Pairing with a strand edge: a minibinder for an ACT domain-containing protein

The ACT domain-containing protein from Bacteroidales bacterium offers a binder two different surfaces side by side. One is the edge of a strand, whose backbone can bond to a strand laid alongside it. The other is a helix whose exposed face mixes greasy side chains with polar and acidic ones. A good partner has to satisfy backbone hydrogen bonds, fill shallow hydrophobic patches without crowding them, and place its charges with care. Structures and verdicts alike were computed, the verdicts coming from a model's own appraisal of each interface; nothing here was measured.

Target sequence: MERIMDKYFLNVLVRDRLDILNRITTLFIQKYLPVECVSYNSTADNMAVINLICFCPDENIMKRIVNQANTMVDVSEVYYTKAYKAASKFF

Starting minibinder sequence: NEDDSPIEETAKSSLERIGGNLFLTLDVTIIEYFDPEDPDDAEVVRFTISAEMDEDGNVDIELEGDVPQKYGAYQSKALKRVIQVLEAAQ

Co-folded model of the target and the binder:
Amino acid sequence: MERIMDKYFLNVLVRDRLDILNRITTLFIQKYLPVECVSYNSTADNMAVINLICFCPDENIMKRIVNQANTMVDVSEVYYTKAYKAASKFF
Amino acid sequence: NEDDSPIEETAKSSLERIGGNLFLTLDVTIIEYFDPEDPDDAEVVRFTISAEMDEDGNVDIELEGDVPQKYGAYQSKALKRVIQVLEAAQ
Repeated sequence: MERIMDKYFLNVLVRDRLDILNRITTLFIQKYLPVECVSYNSTADNMAVINLICFCPDENIMKRIVNQANTMVDVSEVYYTKAYKAASKFF
Repeated sequence: NEDDSPIEETAKSSLERIGGNLFLTLDVTIIEYFDPEDPDDAEVVRFTISAEMDEDGNVDIELEGDVPQKYGAYQSKALKRVIQVLEAAQ
């Protein structure tokens, strides 16, 4: 049975250290979630915003990723939204 | 016996610095052969990871290509490698 995946947008507010990008993306890599794109953008207050687009079959997996990210040193805020317009039918 | 199926992984990378911006491209080809007597009986998967980092450390990474879930570990490995290269270059 093929798995249906929904598209998610993740936003993470972090301290401005690029090694944090590696740690955040590792959460998705370890679960073998397809990642479409990742951005890391510095802001003026020694903070940075990570934006990540991924596909995930189960929103509970996304909730666990958010919980894991929130425990990390230098992670301030983690948000995600589910894309209602992006039906994942090409799997 | 599919456990012994040969899988070829090849990667070609470029890394350039243009006007203070770093550009990294990683092109990956995965070939799994199903019949040792017929090399055309194979599955070929290609994907590209393109990354750009500016002088301020802003990064954009895009992944292109259809990667069936069976080969997802190769994409994950490549993404991790790209991020490690960017981190080392900062």

The starting design answered both surfaces. Its strand around Asn58 to Leu63 ran along target residues Glu36 to Ser42, with backbone hydrogen bonds from Val59 to Tyr40, Ile61 to Val38 and Leu63 to Glu36. Its helix set Ala73 against the target's Tyr32, Ser76 and Leu79 against Ile29, and Ile83 against Asn22 and Thr25. Glu87, further along, lay beside the target's Asp19, a residue of like charge.

The first candidate carried the edit Asn58 to Glu, and it was probably a looser binder than the working design, which stayed as it was. Asn58 sat on the binder's pairing strand, where it rested on the target's Asn41 and its side chain hydrogen-bonded to the backbone of Ser42. Glu58 could not be placed with confidence. The likeliest reason is the loss of that hydrogen bond, since a longer, charged side chain is a poor stand-in for a compact neutral amide.

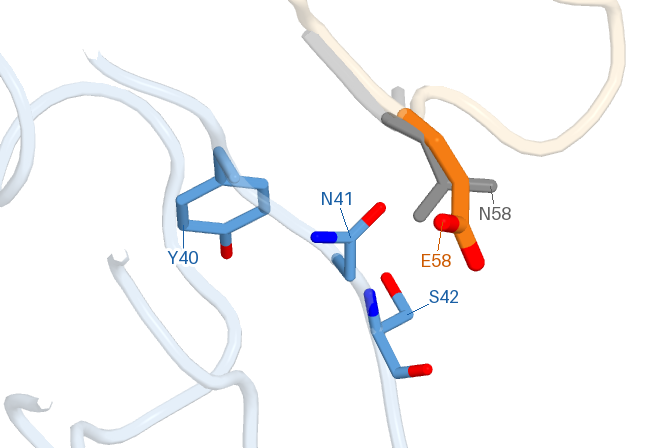
Asn58 to Glu near target residues Tyr40, Asn41 and Ser42, with the old side chain in gray, the new one in orange and the target in blue. Here and below, any dashes link polar atoms that lie close in one sampled model; the text goes by what most predictions agree on, which may be fewer bonds.

In the next simulated complex, Leu63 to Val and Lys77 to Arg were made together, and the pair was predicted to bind more favorably than the working design, so both were carried forward. Residue 63 lay on the pairing strand and residue 77 on the helix. Val63 kept what Leu63 had, contact with the target's Val35 and a backbone hydrogen bond with Glu36, while residue 77 had no steady partner before or after. Gln69, in a binder loop, newly rested on the target's Met5. That contact may have helped, but the two edits were never separated, so neither can be given the credit.

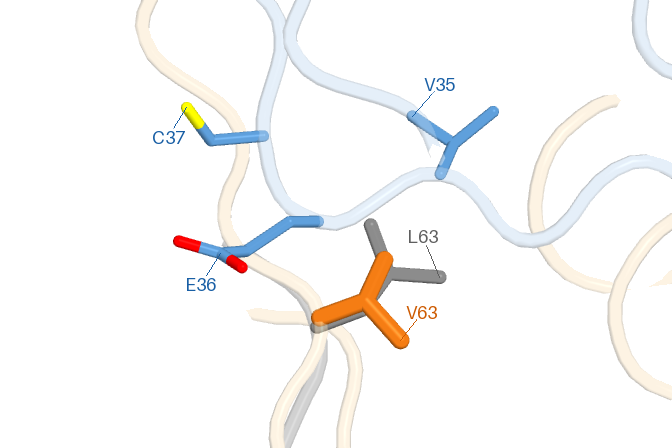
Leu63 to Val near target residues Val35, Glu36 and Cys37.

Think of Asn58 to Glu combined with Ser76 to Glu as a severe predicted downgrade to binding; the working design was kept. Asn58 still supplied its hydrogen bond to the backbone of Ser42, and Ser76, on the binder's helix, lay against the target's Ile29. Neither new glutamate settled into a trustworthy position. A charged side chain is costly to bury against an isoleucine, which may have added to the trouble at 58, although Ser76 to Glu was not tried alone.

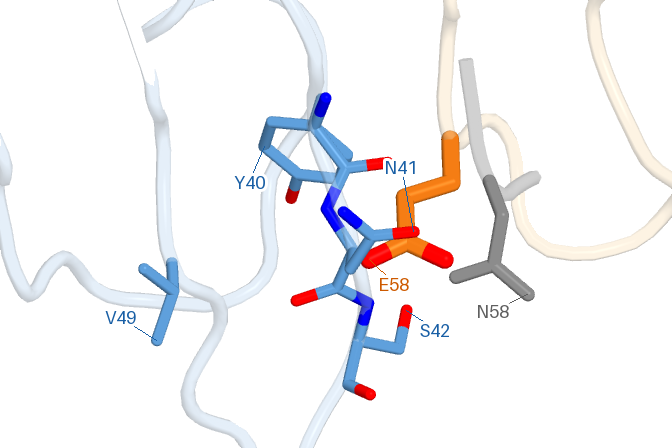
Asn58 to Glu, laid onto the earlier design's pose, near target residues Tyr40, Asn41, Ser42 and Val49.

It was Gly57 to Asn that was evaluated next, and the resulting binder was predicted to be tighter than the working design, which it replaced. Position 57 opens the pairing strand. Glycine there had only grazed the target's Leu18 and Tyr40, whereas Asn57 made a real contact with Leu18. Neighboring Asn58 lost its contact with Asn41 but kept its hydrogen bond to Ser42. The gain plausibly came from having a side chain where there had been none.

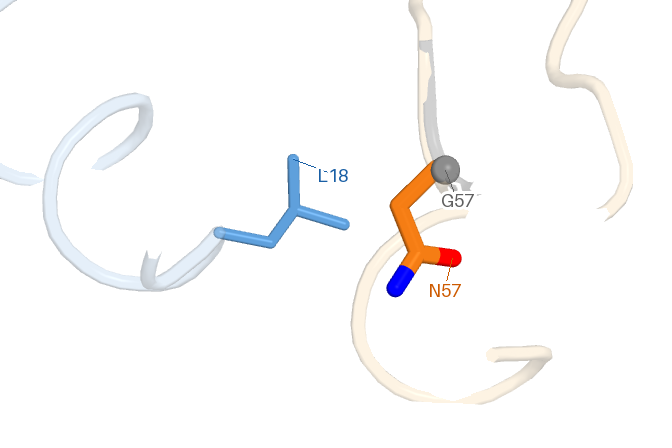
Gly57 to Asn near target residue Leu18.

The next candidate changed Pro68 to Glu, and it was probably looser than the working design, so the edit was dropped. Residue 68 sits in the loop between the pairing strand and the helix. Neither proline nor glutamate held a steady contact with the target, so the contacts do not explain the predicted loss. A change in the loop itself is possible, proline being the most rigid of residues, but that remains a guess.

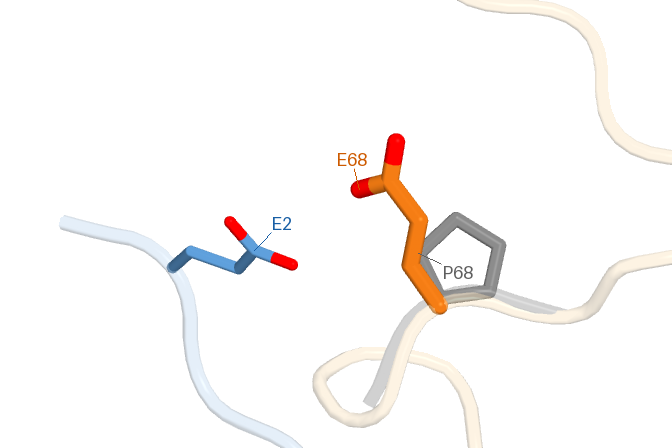
Pro68 to Glu near target residue Glu2.

In simulation, the Arg46 to Glu variant was predicted to bind about as favorably as the working design, and it was not adopted. Arg46 lay on a different binder strand from the one that pairs with the target, and it had no steady contact there; Glu46 had none either. Even a full reversal of charge seems to matter little at a position this remote from the interface.

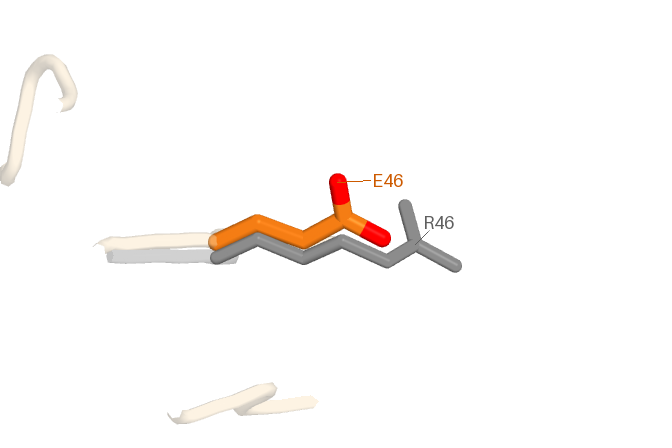
Arg46 to Glu, with no target residue close enough to be drawn.

Think of Asp56 to Gly with Ile61 to Phe as a large predicted downgrade; the working design stood. Asp56, in the loop leading into the pairing strand, had only grazed the target's Ser42. Ile61, in the middle of that strand, lay against Val38 and shared a backbone hydrogen bond with it. In the variant neither residue could be placed reliably. Phenylalanine is bulkier than isoleucine and may not have fitted between the strands, but the two edits came as a pair and the blame cannot be divided.

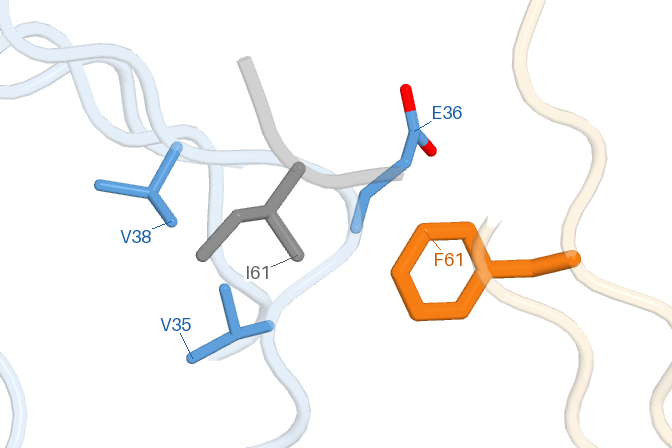
Ile61 to Phe, laid onto the earlier design's pose, near target residues Val35, Glu36 and Val38.

Asn58 to Gly and Val59 to Ile were tested together, and the product was predicted to be a looser binder than the working design, which was retained. Gly58 had no side chain with which to reach the backbone of Ser42, and it merely skimmed Tyr40 and Asn41. Ile59 did rather well on paper: it kept the backbone hydrogen bond with Tyr40 and the contact with Leu21, and added Leu18. Asn57, however, lost its own hold on Leu18. The missing hydrogen bond at 58 is the likelier cause, though the pair leaves this unproven.

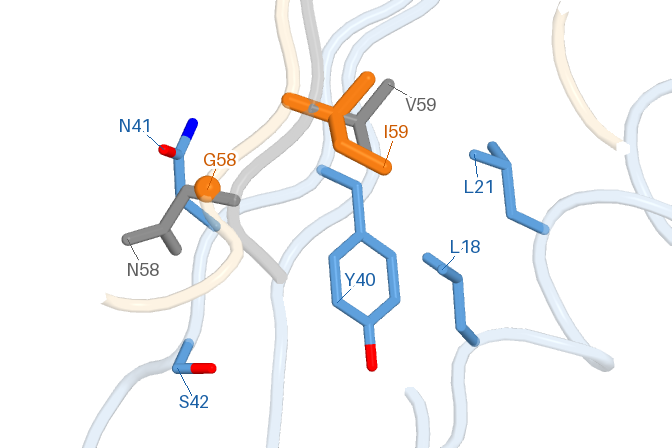
Asn58 to Gly and Val59 to Ile near target residues Leu18, Leu21, Tyr40, Asn41 and Ser42.

Gln69 to Ala made a candidate that was probably looser than the working design, and it went no further. Gln69 reached from its loop to the target's Met5; the short alanine had no steady contact. Two other contacts also disappeared, Asn57 with Leu18 and Leu79 with Ile29. The simplest reading is that alanine was too small to span the gap, with some loosening elsewhere.

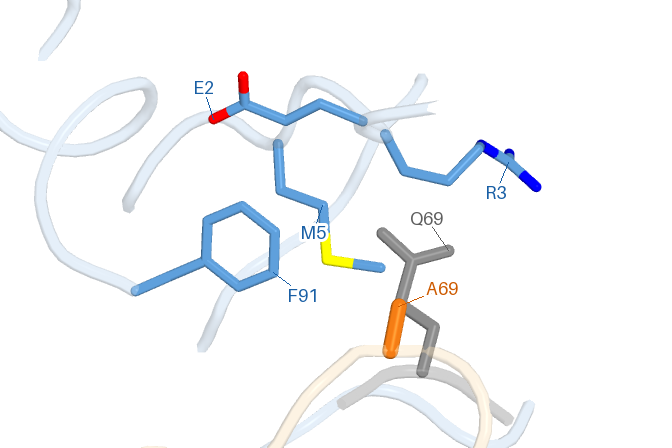
Gln69 to Ala near target residues Glu2, Arg3, Met5 and Phe91.

In the simulated complex, the Val59 to Leu variant was predicted to bind far less favorably than the working design, which was kept. Val59 pointed its side chain at the target's Leu21 and shared a backbone hydrogen bond with Tyr40. Leu59 retained the hydrogen bond but lost Leu21. One methylene group is a small change in greasiness, so the likely problem is fit: the longer side chain seems not to have suited the space.

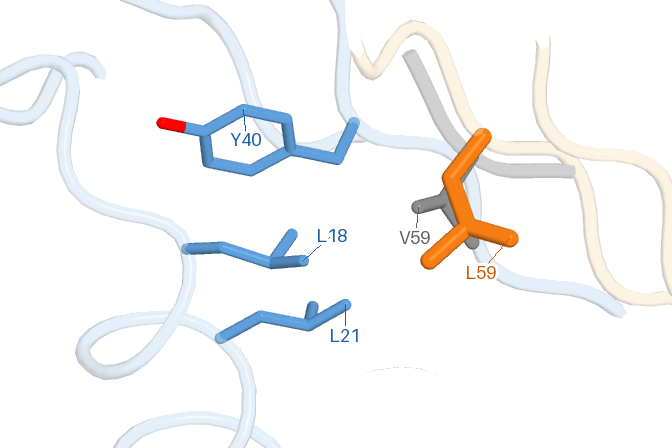
Val59 to Leu near target residues Leu18, Leu21 and Tyr40.

Think of Glu62 to Leu as a predicted upgrade to binding, and one that was carried forward. Residue 62, on the pairing strand, only grazed the target's Glu36 and Cys37, and Leu62 did no more than that. Ile61 even lost its side-chain contact with Val38. What did change was charge: an acidic side chain no longer sat near the target's own Glu36, and relief of that repulsion is a reasonable inference.

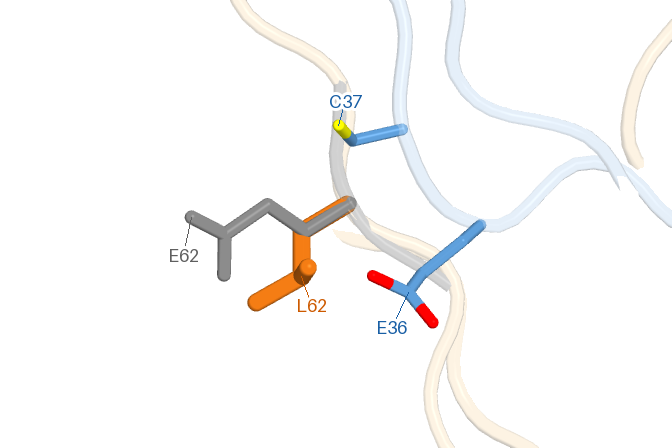
Glu62 to Leu near target residues Glu36 and Cys37.

It was Met53 to Leu that was evaluated next, and the result was predicted to be about as tight a binder as the working design, which remained in place. Both side chains, on a neighboring binder strand, just touched the target's Leu18. Around them contacts were traded: Val59 gained Leu18 and Tyr40, Gln69 gained Arg3, and Asn57 lost Leu18. Swapping one greasy side chain for another of similar size appears to have been tolerated.

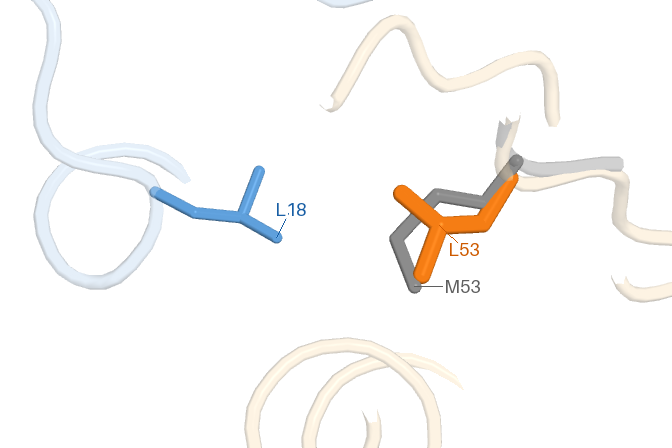
Met53 to Leu near target residue Leu18.

The next edit was Ala73 to Ser, with a result probably indistinguishable from the working design, so nothing was changed. Residue 73 faces the target's Tyr32 from the helix, and serine kept that contact. Gln69 also picked up Arg3 and Met5, with no clear predicted benefit. Alanine and serine are both small, which probably explains why the exchange cost nothing.

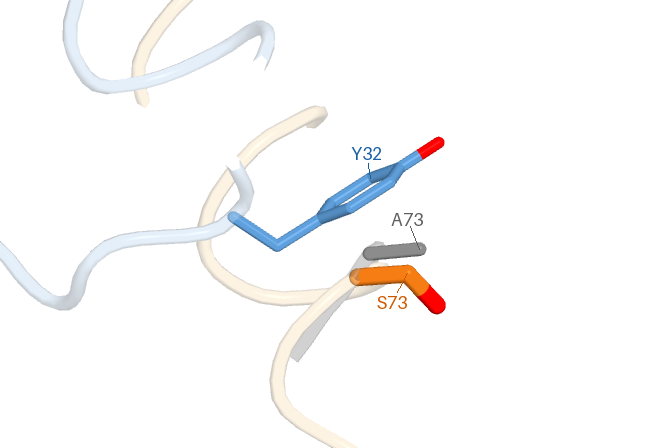
Ala73 to Ser near target residue Tyr32.

In simulation, the Asn58 to Ile variant was predicted to bind far less favorably than the working design, and it was discarded. Asn58 had again been hydrogen-bonded to the backbone of Ser42, and Ile58 could not be confidently placed. Isoleucine has no polar group in its side chain, so it could not have replaced that bond.

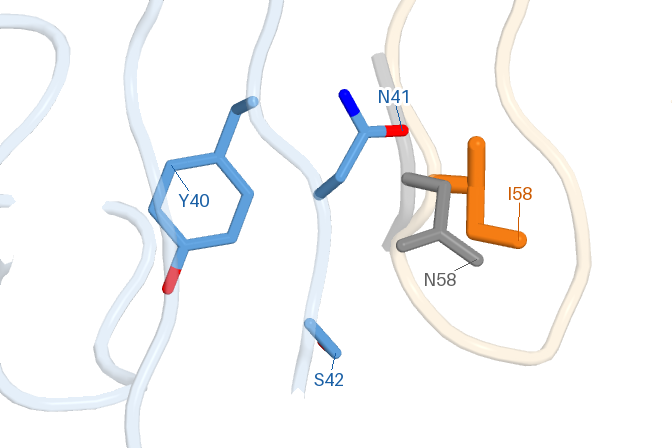
Asn58 to Ile, laid onto the earlier design's pose, near target residues Tyr40, Asn41 and Ser42.

Think of Val59 to Trp as a large predicted downgrade to binding; the working design held. Trp59 kept the backbone hydrogen bond with Tyr40 and the contact with Leu21, and even added the side chain of Tyr40. Asn57, meanwhile, lost Leu18. More contact at 59 did not mean better predicted binding, perhaps because so large a ring system crowded its surroundings.

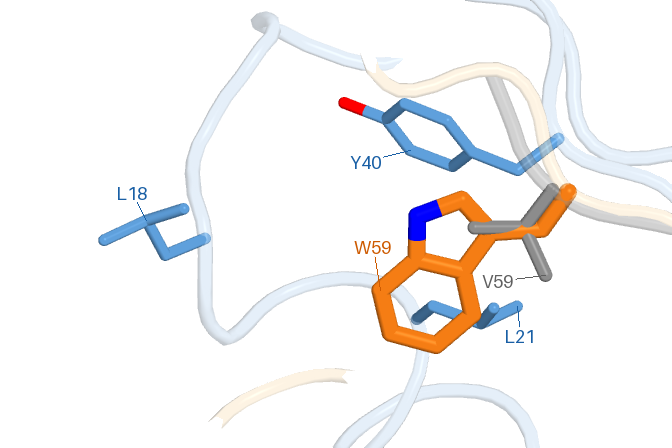
Val59 to Trp near target residues Leu18, Leu21 and Tyr40.

The last candidate carried Asp60 to Val, and it was probably indistinguishable from the working design, so it was not adopted. Residue 60, on the pairing strand, skimmed the target's Val38 and Ser39 with either side chain. Unlike Glu62, Asp60 had no acidic residue among these neighbors, which may be why removing its charge brought no predicted gain.

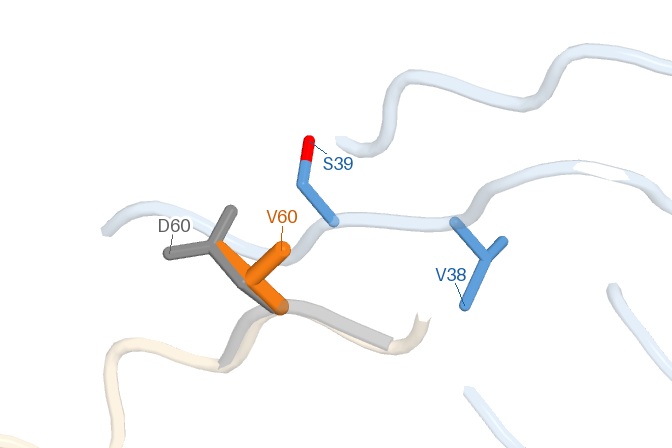
Asp60 to Val near target residues Val38 and Ser39.

The best design therefore carried Leu63 to Val, Lys77 to Arg, Gly57 to Asn and Glu62 to Leu. It was predicted to bind far better than the starting design, in a pose the model held with confidence.

Final minibinder sequence: NEDDSPIEETAKSSLERIGGNLFLTLDVTIIEYFDPEDPDDAEVVRFTISAEMDEDNNVDILVEGDVPQKYGAYQSRALKRVIQVLEAAQ

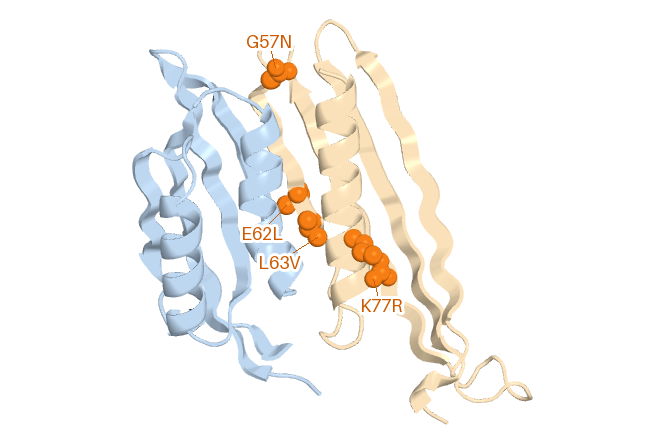
The whole final complex, with the target in pale blue, the binder in pale orange and the side chains that differ from the start as orange spheres.

What this target appears to want, on these predictions, is a strand that pairs cleanly with its residues 36 to 42 and a helix that covers Ile29 and its neighbors. Position 58 favors asparagine, whose side chain bonds to the backbone of Ser42; glutamate and isoleucine each lost ground alone, and glycine did so in a pair. Position 59 favors valine: leucine and tryptophan were much worse, and isoleucine was no help in its one paired trial. Isoleucine at 61 is best left alone, since phenylalanine failed badly, though only alongside another edit. Asparagine at 57 is favored for its reach to Leu18, and leucine over glutamate at 62, near the target's Glu36. Valine at 63 is compatible with strong predicted binding, but its own share is unknown.

On the loop, the predictions favor keeping Pro68 and Gln69, although the contact of Gln69 with Met5 came and went between models. On the helix, position 73 accepts a small residue, alanine or serine, and a glutamate at 76 looks risky against Ile29. Leu79 and Ile83 supply greasy contact but were never varied. Positions 46, 53 and 60 tolerated the changes tried. Above all, the predictions advise against breaking the hydrogen bond at 58, enlarging the side chain at 59, or setting an acid beside the target's Glu36.